Biochemist: A lone phenylalanine is the only aromatic residue at this site on the target, a DinB family protein from a Chloroflexota bacterium.

The target sequence is: MGTRADRILAQFGAAFDGDPTHSLAANVASVRDEDWEWLPPNGARSIRAIVLHAGSAKRLYVDRAFGEGALAMDDPIVQGEGALDTPEGAGEWLREAHEGLRAALAGLDDAELEGERPTPWGGTLPLVDLLHVLVRHDLYHAGEINHLRALAQDNDAWAWWQPSRPARRYSMGGGGP

The starting minibinder, 63 residues long, is: MMTEKEIKRKIAYKLMMARMKVSNFFSRAVSSPKISEEDKKSLRRERRMLREILREAAEEVMK

Predicted complex (target, then binder):
């Protein structure tokens, strides 16, 4: 039965571009060009820097687990050379890695989930655990991007629900009695 | 022992890796200030075409 494998694959879709509010692609698409390289006060990473990390890490993980393992951090396709000038270009760059992963997982069944895969740090993980890492990593950085987007745009328009009132940095969101 | 499905996945992934390398090469070329806007449009068109050929080949392998 492919139910476990189907559920994990659905989580990839939701995490990357299937969820209109939580997904990595949706959050990158919500970024204005003028905010792409903005650094918040005190020198935190820009949205561009976060996207570079998220995409670089995914490309290295996927190549190590499913490819030749030949990619290095300084490889132009890992550094996003030529792709990271705009949020739109970066979104396509992220999508390419996602599509490569989907090809590597085509027809995945439950029997395969416990098979070990090499990781970038030298050890191995069962495939199911590796897949959970990849899902968490997309969502972790999607949240990071959304926070910076909200700071730069000074709104909470990308909220868990669509409020009828203006977003505030200090609002309690969904307040109740 | 690798199954036929596992072999097909490795080939499909290699084609998608080639697609990523093609995308990167053309994107870096289009970013050059030495290339006219007309030539950049042509390069973007070729990039799109090659990317689609490689994606379609990867899908065909999995059939």
């Amino acid at each position: 039965m492919g139910t476990r494998a189907d559920r994990i694959l659905a989580q990839f879709g939701a995490a990357f571009d299937g969820d209109p509010t939580h997904s990595l692609a949706a959050n990158v698409a919500s970024v204005r060009d003028e905010d792409w390289e903005w650094l918040p006060p005190n020198g935190a990473r820009s949205i561009r820097a976060i996207v570079l990390h998220a995409g670089s890490a995914k490309r290295l993980y996927v190549d190590r687990a499913f490819g030749e393992g030949a990619l290095a951090m300084d490889d132009p396709i890992v550094q996003g050379e030529g792709a990271l000038d705009t949020p739109e270009g970066a979104g396509e760059w992220l999508r390419e890695a996602h599509e490569g992963l989907r090809a590597a997982l085509a027809g995945l069944d439950d029997a395969e989930l416990e098979g070990e895969r090499p990781t970038p740090w030298g050890g191995t993980l069962p495939l199911v655990d590796l897949l959970h890492v990849l899902v968490r990593h997309d969502l972790y950085h999607a949240g990071e991007i959304n926070h910076l987007r909200a700071l730069a745009q000074d709104n909470d328009a990308w909220a868990w629900w669509q409020p009828s009132r203006p977003a505030r940095r200090y609002s309690m969101g969904g307040g109740g009695p | 022992m690798m199954t036929e499905k596992e072999i097909k996945r490795k080939i499909a992934y290699k084609l998608m890796m080639a697609r990523m390398k093609v995308s990167n090469f053309f994107s870096r070329a289009v970013s050059s200030p030495k290339i006219s806007e007309e030539d950049k449009k042509s390069l973007r068109r070729e990039r799109r075409m090659l990317r689609e050929i490689l994606r379609e080949a990867a899908e065909e392998v999995m059939k």

How do they meet?

Structural biologist: The binder's first helix lies across target helices and loops rich in glycine, alanine and acidic residues, and its second helix adds peripheral contacts. All structures here are models, and their effects on binding are computed, not measured.

Biochemist: Taking the best design so far as the template, what about tyrosine in place of Glu6, methionine in place of Arg9 and tyrosine in place of Arg51?

Structural biologist: Glu6 sits near the target's Glu112. Arg9 pairs with that glutamate and hydrogen-bonds to the Ala106 and Gly107 backbone, while Arg51, on the second helix, pairs with target Glu96. The variant is far inferior by the score, with no reliable pose. Losing both salt bridges may contribute.

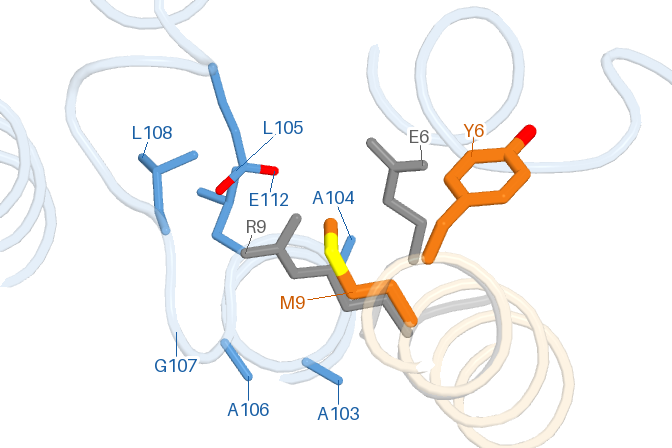
Methionine at 9 and tyrosine at 6, overlaid on the template's pose near target Gly107 and Glu112, with old side chains gray, new ones orange and target residues blue. These views use one predicted model apiece and draw its polar contacts as dashes; the text follows the consensus of the predictions, so the two can differ.

Biochemist: And aspartate in place of Ser27?

Structural biologist: Ser27 rests on Gly82 in a target loop. The change is computed to be favorable and enters the template. Aspartate keeps that contact, while binder Arg51 gains a salt bridge to target Glu92, so the benefit may be indirect.

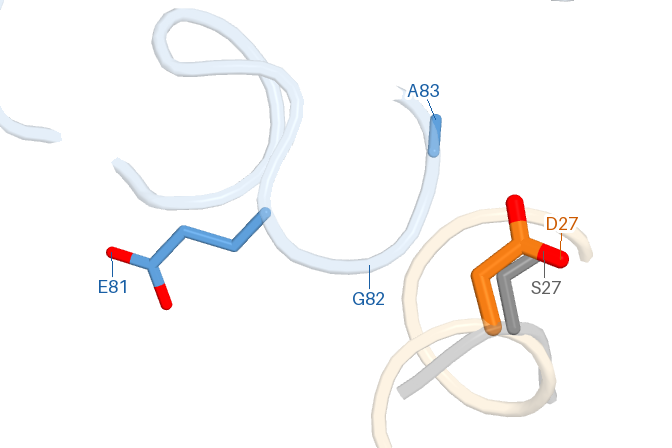
Aspartate at 27 beside target Glu81, Gly82 and Ala83.

Biochemist: Arginine in place of Tyr13, alanine in place of Met16 and aspartate in place of Arg28?

Structural biologist: On the target, Tyr13 covers Val62, Phe66, Gly67 and Gly100; Met16 touches Glu99 and Gly100; Arg28 lies against Pro76 and Glu81. This comes out far behind in the prediction, without a dependable pose. Burying a charge in the tyrosine's nonpolar patch is one possible cause.

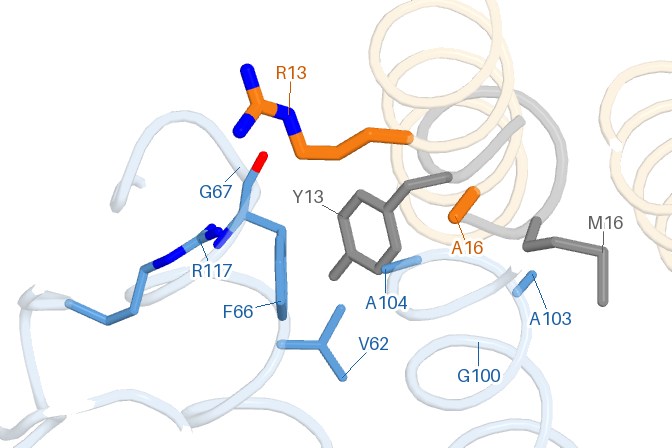
Arginine at 13 and alanine at 16 near target Val62, Phe66 and Gly100.

Biochemist: What about just glutamine in place of Met16?

Structural biologist: Giving up that methionine over the target's Glu99 and Gly100 is predicted to be deleterious. Glutamine retains only Gly100, and binder Arg19 loses its salt bridge to Glu99. An amide probably covers the exposed glycine less well than a nonpolar group.

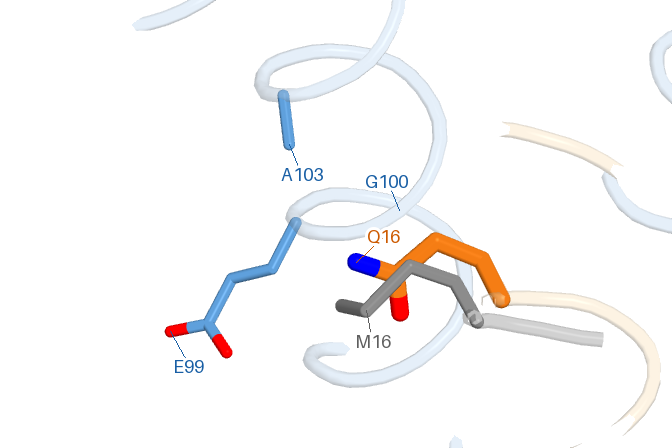
Glutamine at 16 by target Glu99, Gly100 and Ala103.

Biochemist: Tryptophan in place of Ala12, tyrosine in place of Lys14 and asparagine in place of Met20?

Structural biologist: Ala12 grazes the target's Ala103, Lys14 pairs with its Glu68, and Met20 contacts its Arg59, Ile77 and Glu96. The set is computed to be highly unfavorable, and no convincing pose emerges. Crowding, a lost charge pair or lost packing could each be responsible.

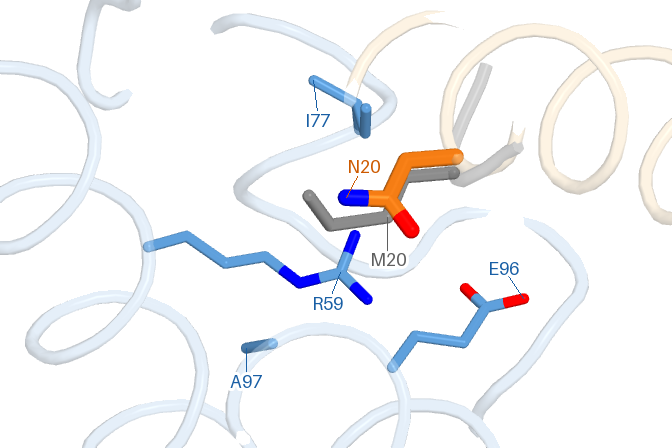
Asparagine at 20, overlaid on the template's pose near target Arg59, Ile77 and Glu96.

Biochemist: Tryptophan in place of Asn24?

Structural biologist: Asn24 hydrogen-bonds to the target backbone at Pro76 and Glu81 and touches Ile77. By the score, tryptophan is inferior. It touches all three without those bonds, and may be too bulky here.

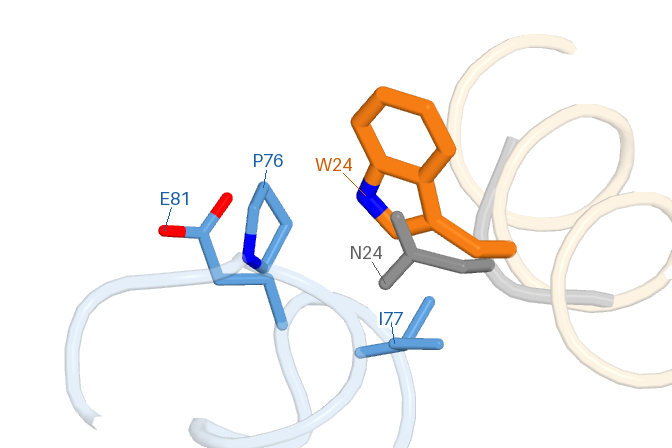
Tryptophan at 24 against target Pro76, Ile77 and Glu81.

Biochemist: Isoleucine in place of Ala12, methionine in place of Asn24 and phenylalanine in place of Arg28?

Structural biologist: The originals skim target Ala103 and engage the stretch from Pro76 to Glu81. The prediction puts this variant well behind. Isoleucine gains packing on Ala103 and Ala104, but methionine lacks the backbone bonds and phenylalanine finds no stable partner, which apparently outweighs the gain.

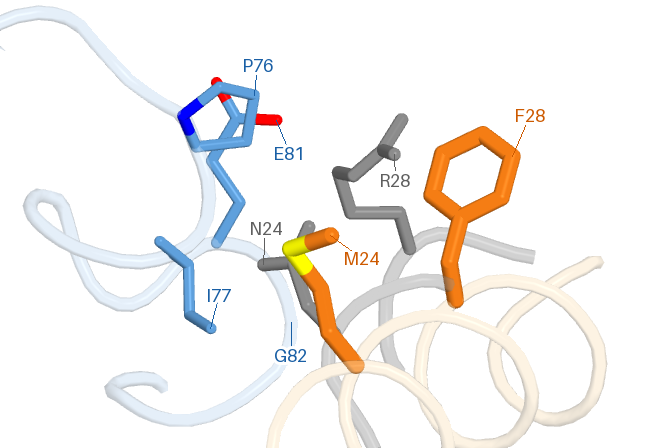
Methionine at 24 and phenylalanine at 28 near target Pro76, Ile77 and Glu81.

Biochemist: And tyrosine in place of Arg28, alone?

Structural biologist: Removing the arginine from target Pro76 and Glu81 this way is predicted to be strongly deleterious. Tyrosine makes no lasting contact. A flexible, positive side chain seems to suit this acidic edge better than a ring.

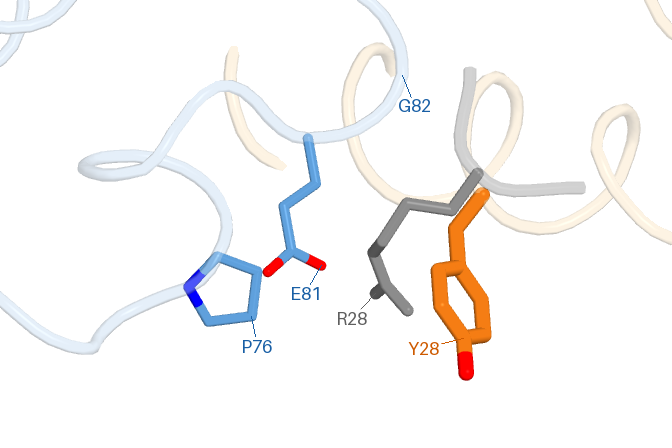
Tyrosine at 28 near target Pro76, Glu81 and Gly82.

Biochemist: Leucine in place of Met16, serine in place of Asn24 and leucine in place of Met62?

Structural biologist: Met16 covers target Glu99 and Gly100, Asn24 bonds to the Pro76 and Glu81 backbone, and binder Met62, ending the second helix, touches target Ala106. This variant is superior by the score and becomes the template. Leu16 sits on Gly100, Ser24 on Ile77, and Leu62 on both Ala103 and Ala106. Binder Asp27 also reaches target Ala83, and Ser31 hydrogen-bonds to Asp85. The fit may be closer, though no single change can take credit. Evidently the asparagine's bonds are dispensable in this combination.

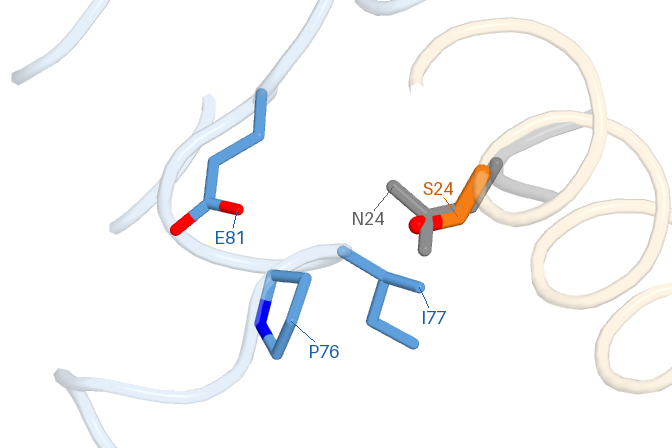
Serine at 24 near target Pro76, Ile77 and Glu81.

Biochemist: Tyrosine in place of Arg9, asparagine in place of Leu16 and leucine in place of Met17?

Structural biologist: Arg9 holds the target's Gly107 loop and Glu112, Leu16 covers its Gly100, and Met17 reaches its Asp63 and Leu71. The result is computed to be very unfavorable, with the pose unresolved. Losing the arginine's bonds or adding polarity at 16 could explain it.

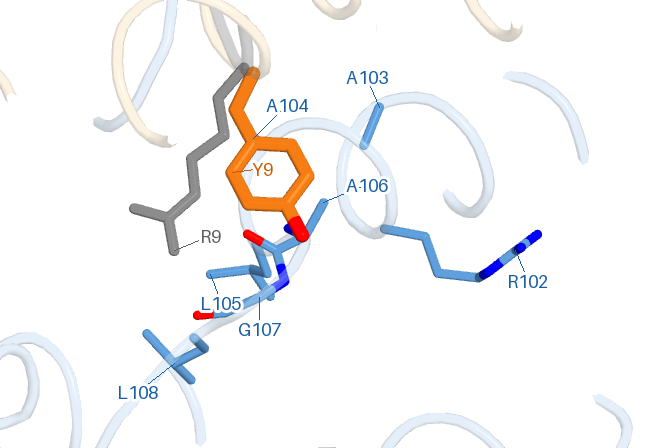
Tyrosine at 9, overlaid on the template's pose near target Ala104, Ala106 and Gly107.

Biochemist: Lysine in place of Arg47?

Structural biologist: From the second helix, Arg47 forms a salt bridge with target Glu92. The change is predicted to be neutral, and the template stands. Lysine makes no persistent contact, perhaps tolerably because binder Arg51 also pairs with Glu92.

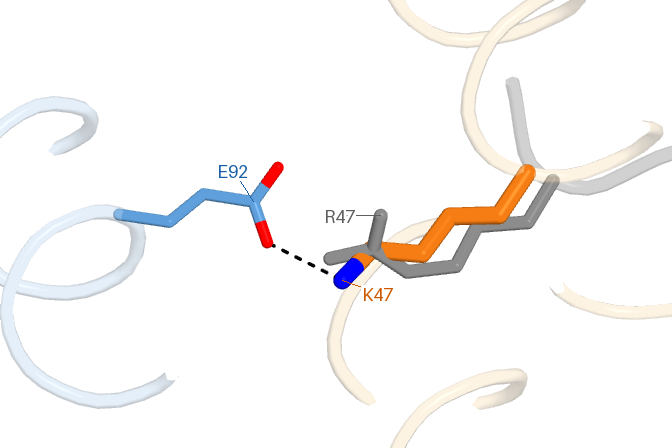
Lysine at 47 near target Glu92.

Biochemist: Histidine in place of Ser23?

Structural biologist: Ser23 hydrogen-bonds to target Glu96. Histidine comes out a long way behind in the prediction. It loses that bond and only brushes Glu81, Gly82 and Ala83, while binder Leu16, Ser24 and Asp27 each lose a contact. The larger ring may unseat the helix.

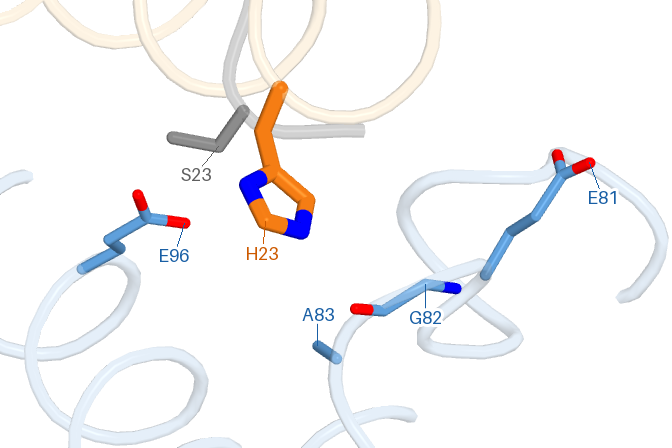
Histidine at 23 among target Glu81, Gly82, Ala83 and Glu96.

Biochemist: Serine in place of Lys21?

Structural biologist: Lys21 scarcely reaches target Ile77. The change is computed to be unfavorable. Serine is equally marginal, and although binder Met17 leaves target Leu71, the contacts offer no clear explanation.

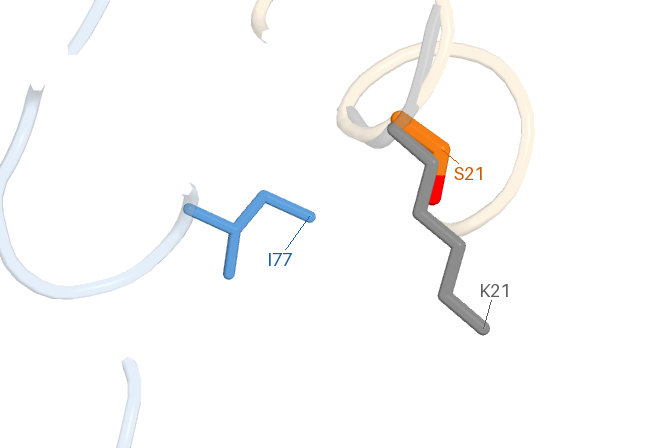
Serine at 21 near target Ile77.

Biochemist: Lysine in place of Arg19, proline in place of Ser23 and glutamine in place of Arg47?

Structural biologist: These bond to the target's Glu99, Glu96 and Glu92, respectively. By the score, the variant is greatly inferior. Lysine bridges both Glu96 and Glu99, but proline and glutamine hold no steady contact. Proline may also distort the helix.

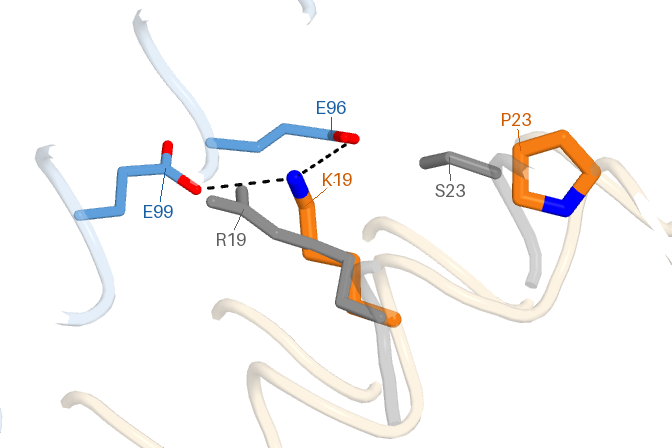
Lysine at 19 and proline at 23 near target Glu96 and Glu99.

Biochemist: Aspartate in place of Tyr13, phenylalanine in place of Asp27 and isoleucine in place of Ser31?

Structural biologist: Tyr13 covers the target's Phe66 patch, Asp27 its Gly82 and Ala83, and Ser31 bonds to its Asp85. The combination is predicted to be severely deleterious and yields no trustworthy pose. A charge replacing the aromatic ring is again a suspect.

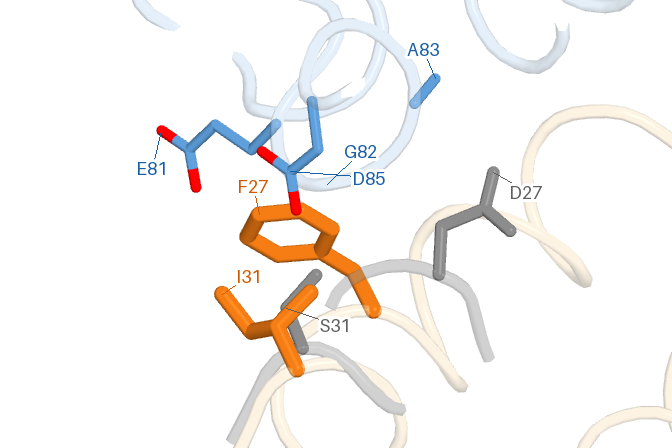
Phenylalanine at 27 and isoleucine at 31, overlaid on the template's pose near target Gly82, Ala83 and Asp85.

Biochemist: Tyrosine in place of Lys14, histidine in place of Leu16 and alanine in place of Arg28?

Structural biologist: Lys14 pairs with target Glu68, Leu16 meets Gly100, and Arg28 meets Pro76 and Glu81. This comes out behind in the prediction. Histidine touches Glu99 and Gly100, but tyrosine and alanine hardly reach the target, and binder Arg51 lets go of Glu92. The lost salt bridges probably contribute.

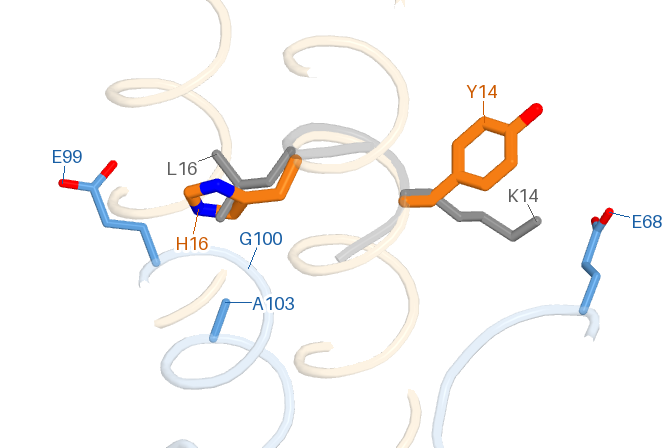
Histidine at 16 and tyrosine at 14 near target Glu68, Glu99 and Gly100.

Biochemist: Phenylalanine in place of Arg9, glycine in place of Ser23 and alanine in place of Ser24?

Structural biologist: Arg9 grips the target's Gly107 loop and Glu112, Ser23 bonds to its Glu96, and Ser24 touches its Ile77. The variant is computed to be sharply unfavorable, with no settled pose. The replacements cannot make those side-chain hydrogen bonds, a plausible cause.

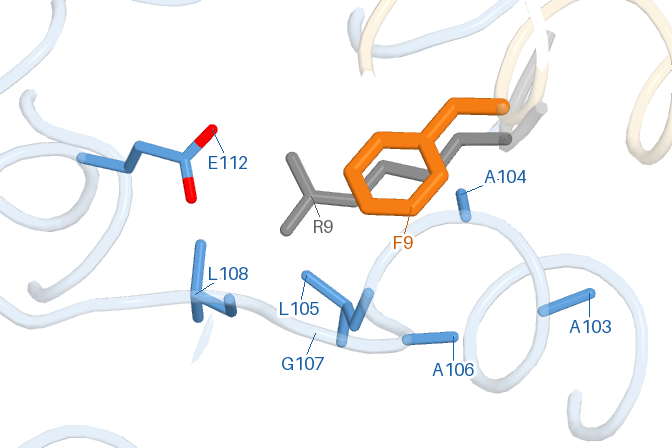
Phenylalanine at 9 near target Ala106, Gly107 and Glu112.

Biochemist: Which design is best overall?

Structural biologist: The one carrying Leu16, Ser24, Asp27 and Leu62. It is far superior to the start by the score, with a confidently predicted interface.

Its sequence is: MMTEKEIKRKIAYKLLMARMKVSSFFDRAVSSPKISEEDKKSLRRERRMLREILREAAEEVLK

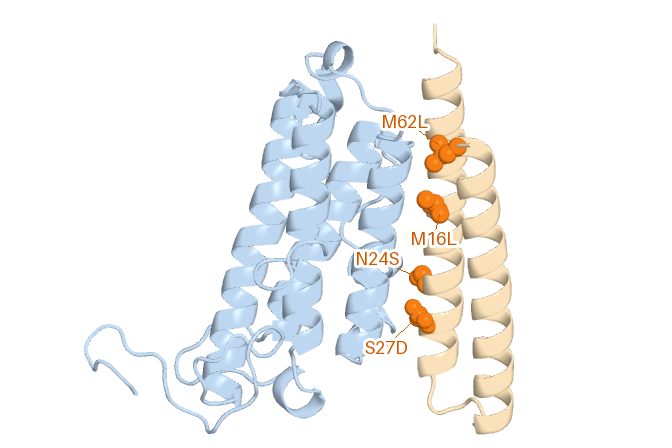
The final complex, target pale blue and binder pale orange, with side chains that differ from the start as orange spheres.

Biochemist: So what does this target want from a binder?

Structural biologist: The predictions favor a helix with a nonpolar center: Tyr13 on the target's Phe66 patch, leucine at 16 over its Gly100, and methionines at 17 and 20. Positive binder residues surround it, with Lys5 and Arg9 at target Glu112, Lys14 at Glu68, Arg19 at Glu99, Arg28 at Glu81 and Arg51 at Glu92 and Glu96. The support for Arg9 and Tyr13 comes from their contacts and from combined changes only.

They also favor small polar side chains at binder positions 23, 24 and 27, lysine over serine at 21, and leucine at 62 as part of its combination, while 47 tolerates lysine. They argue against bulky rings at 23, 24 and 28, and against polar replacements at 16.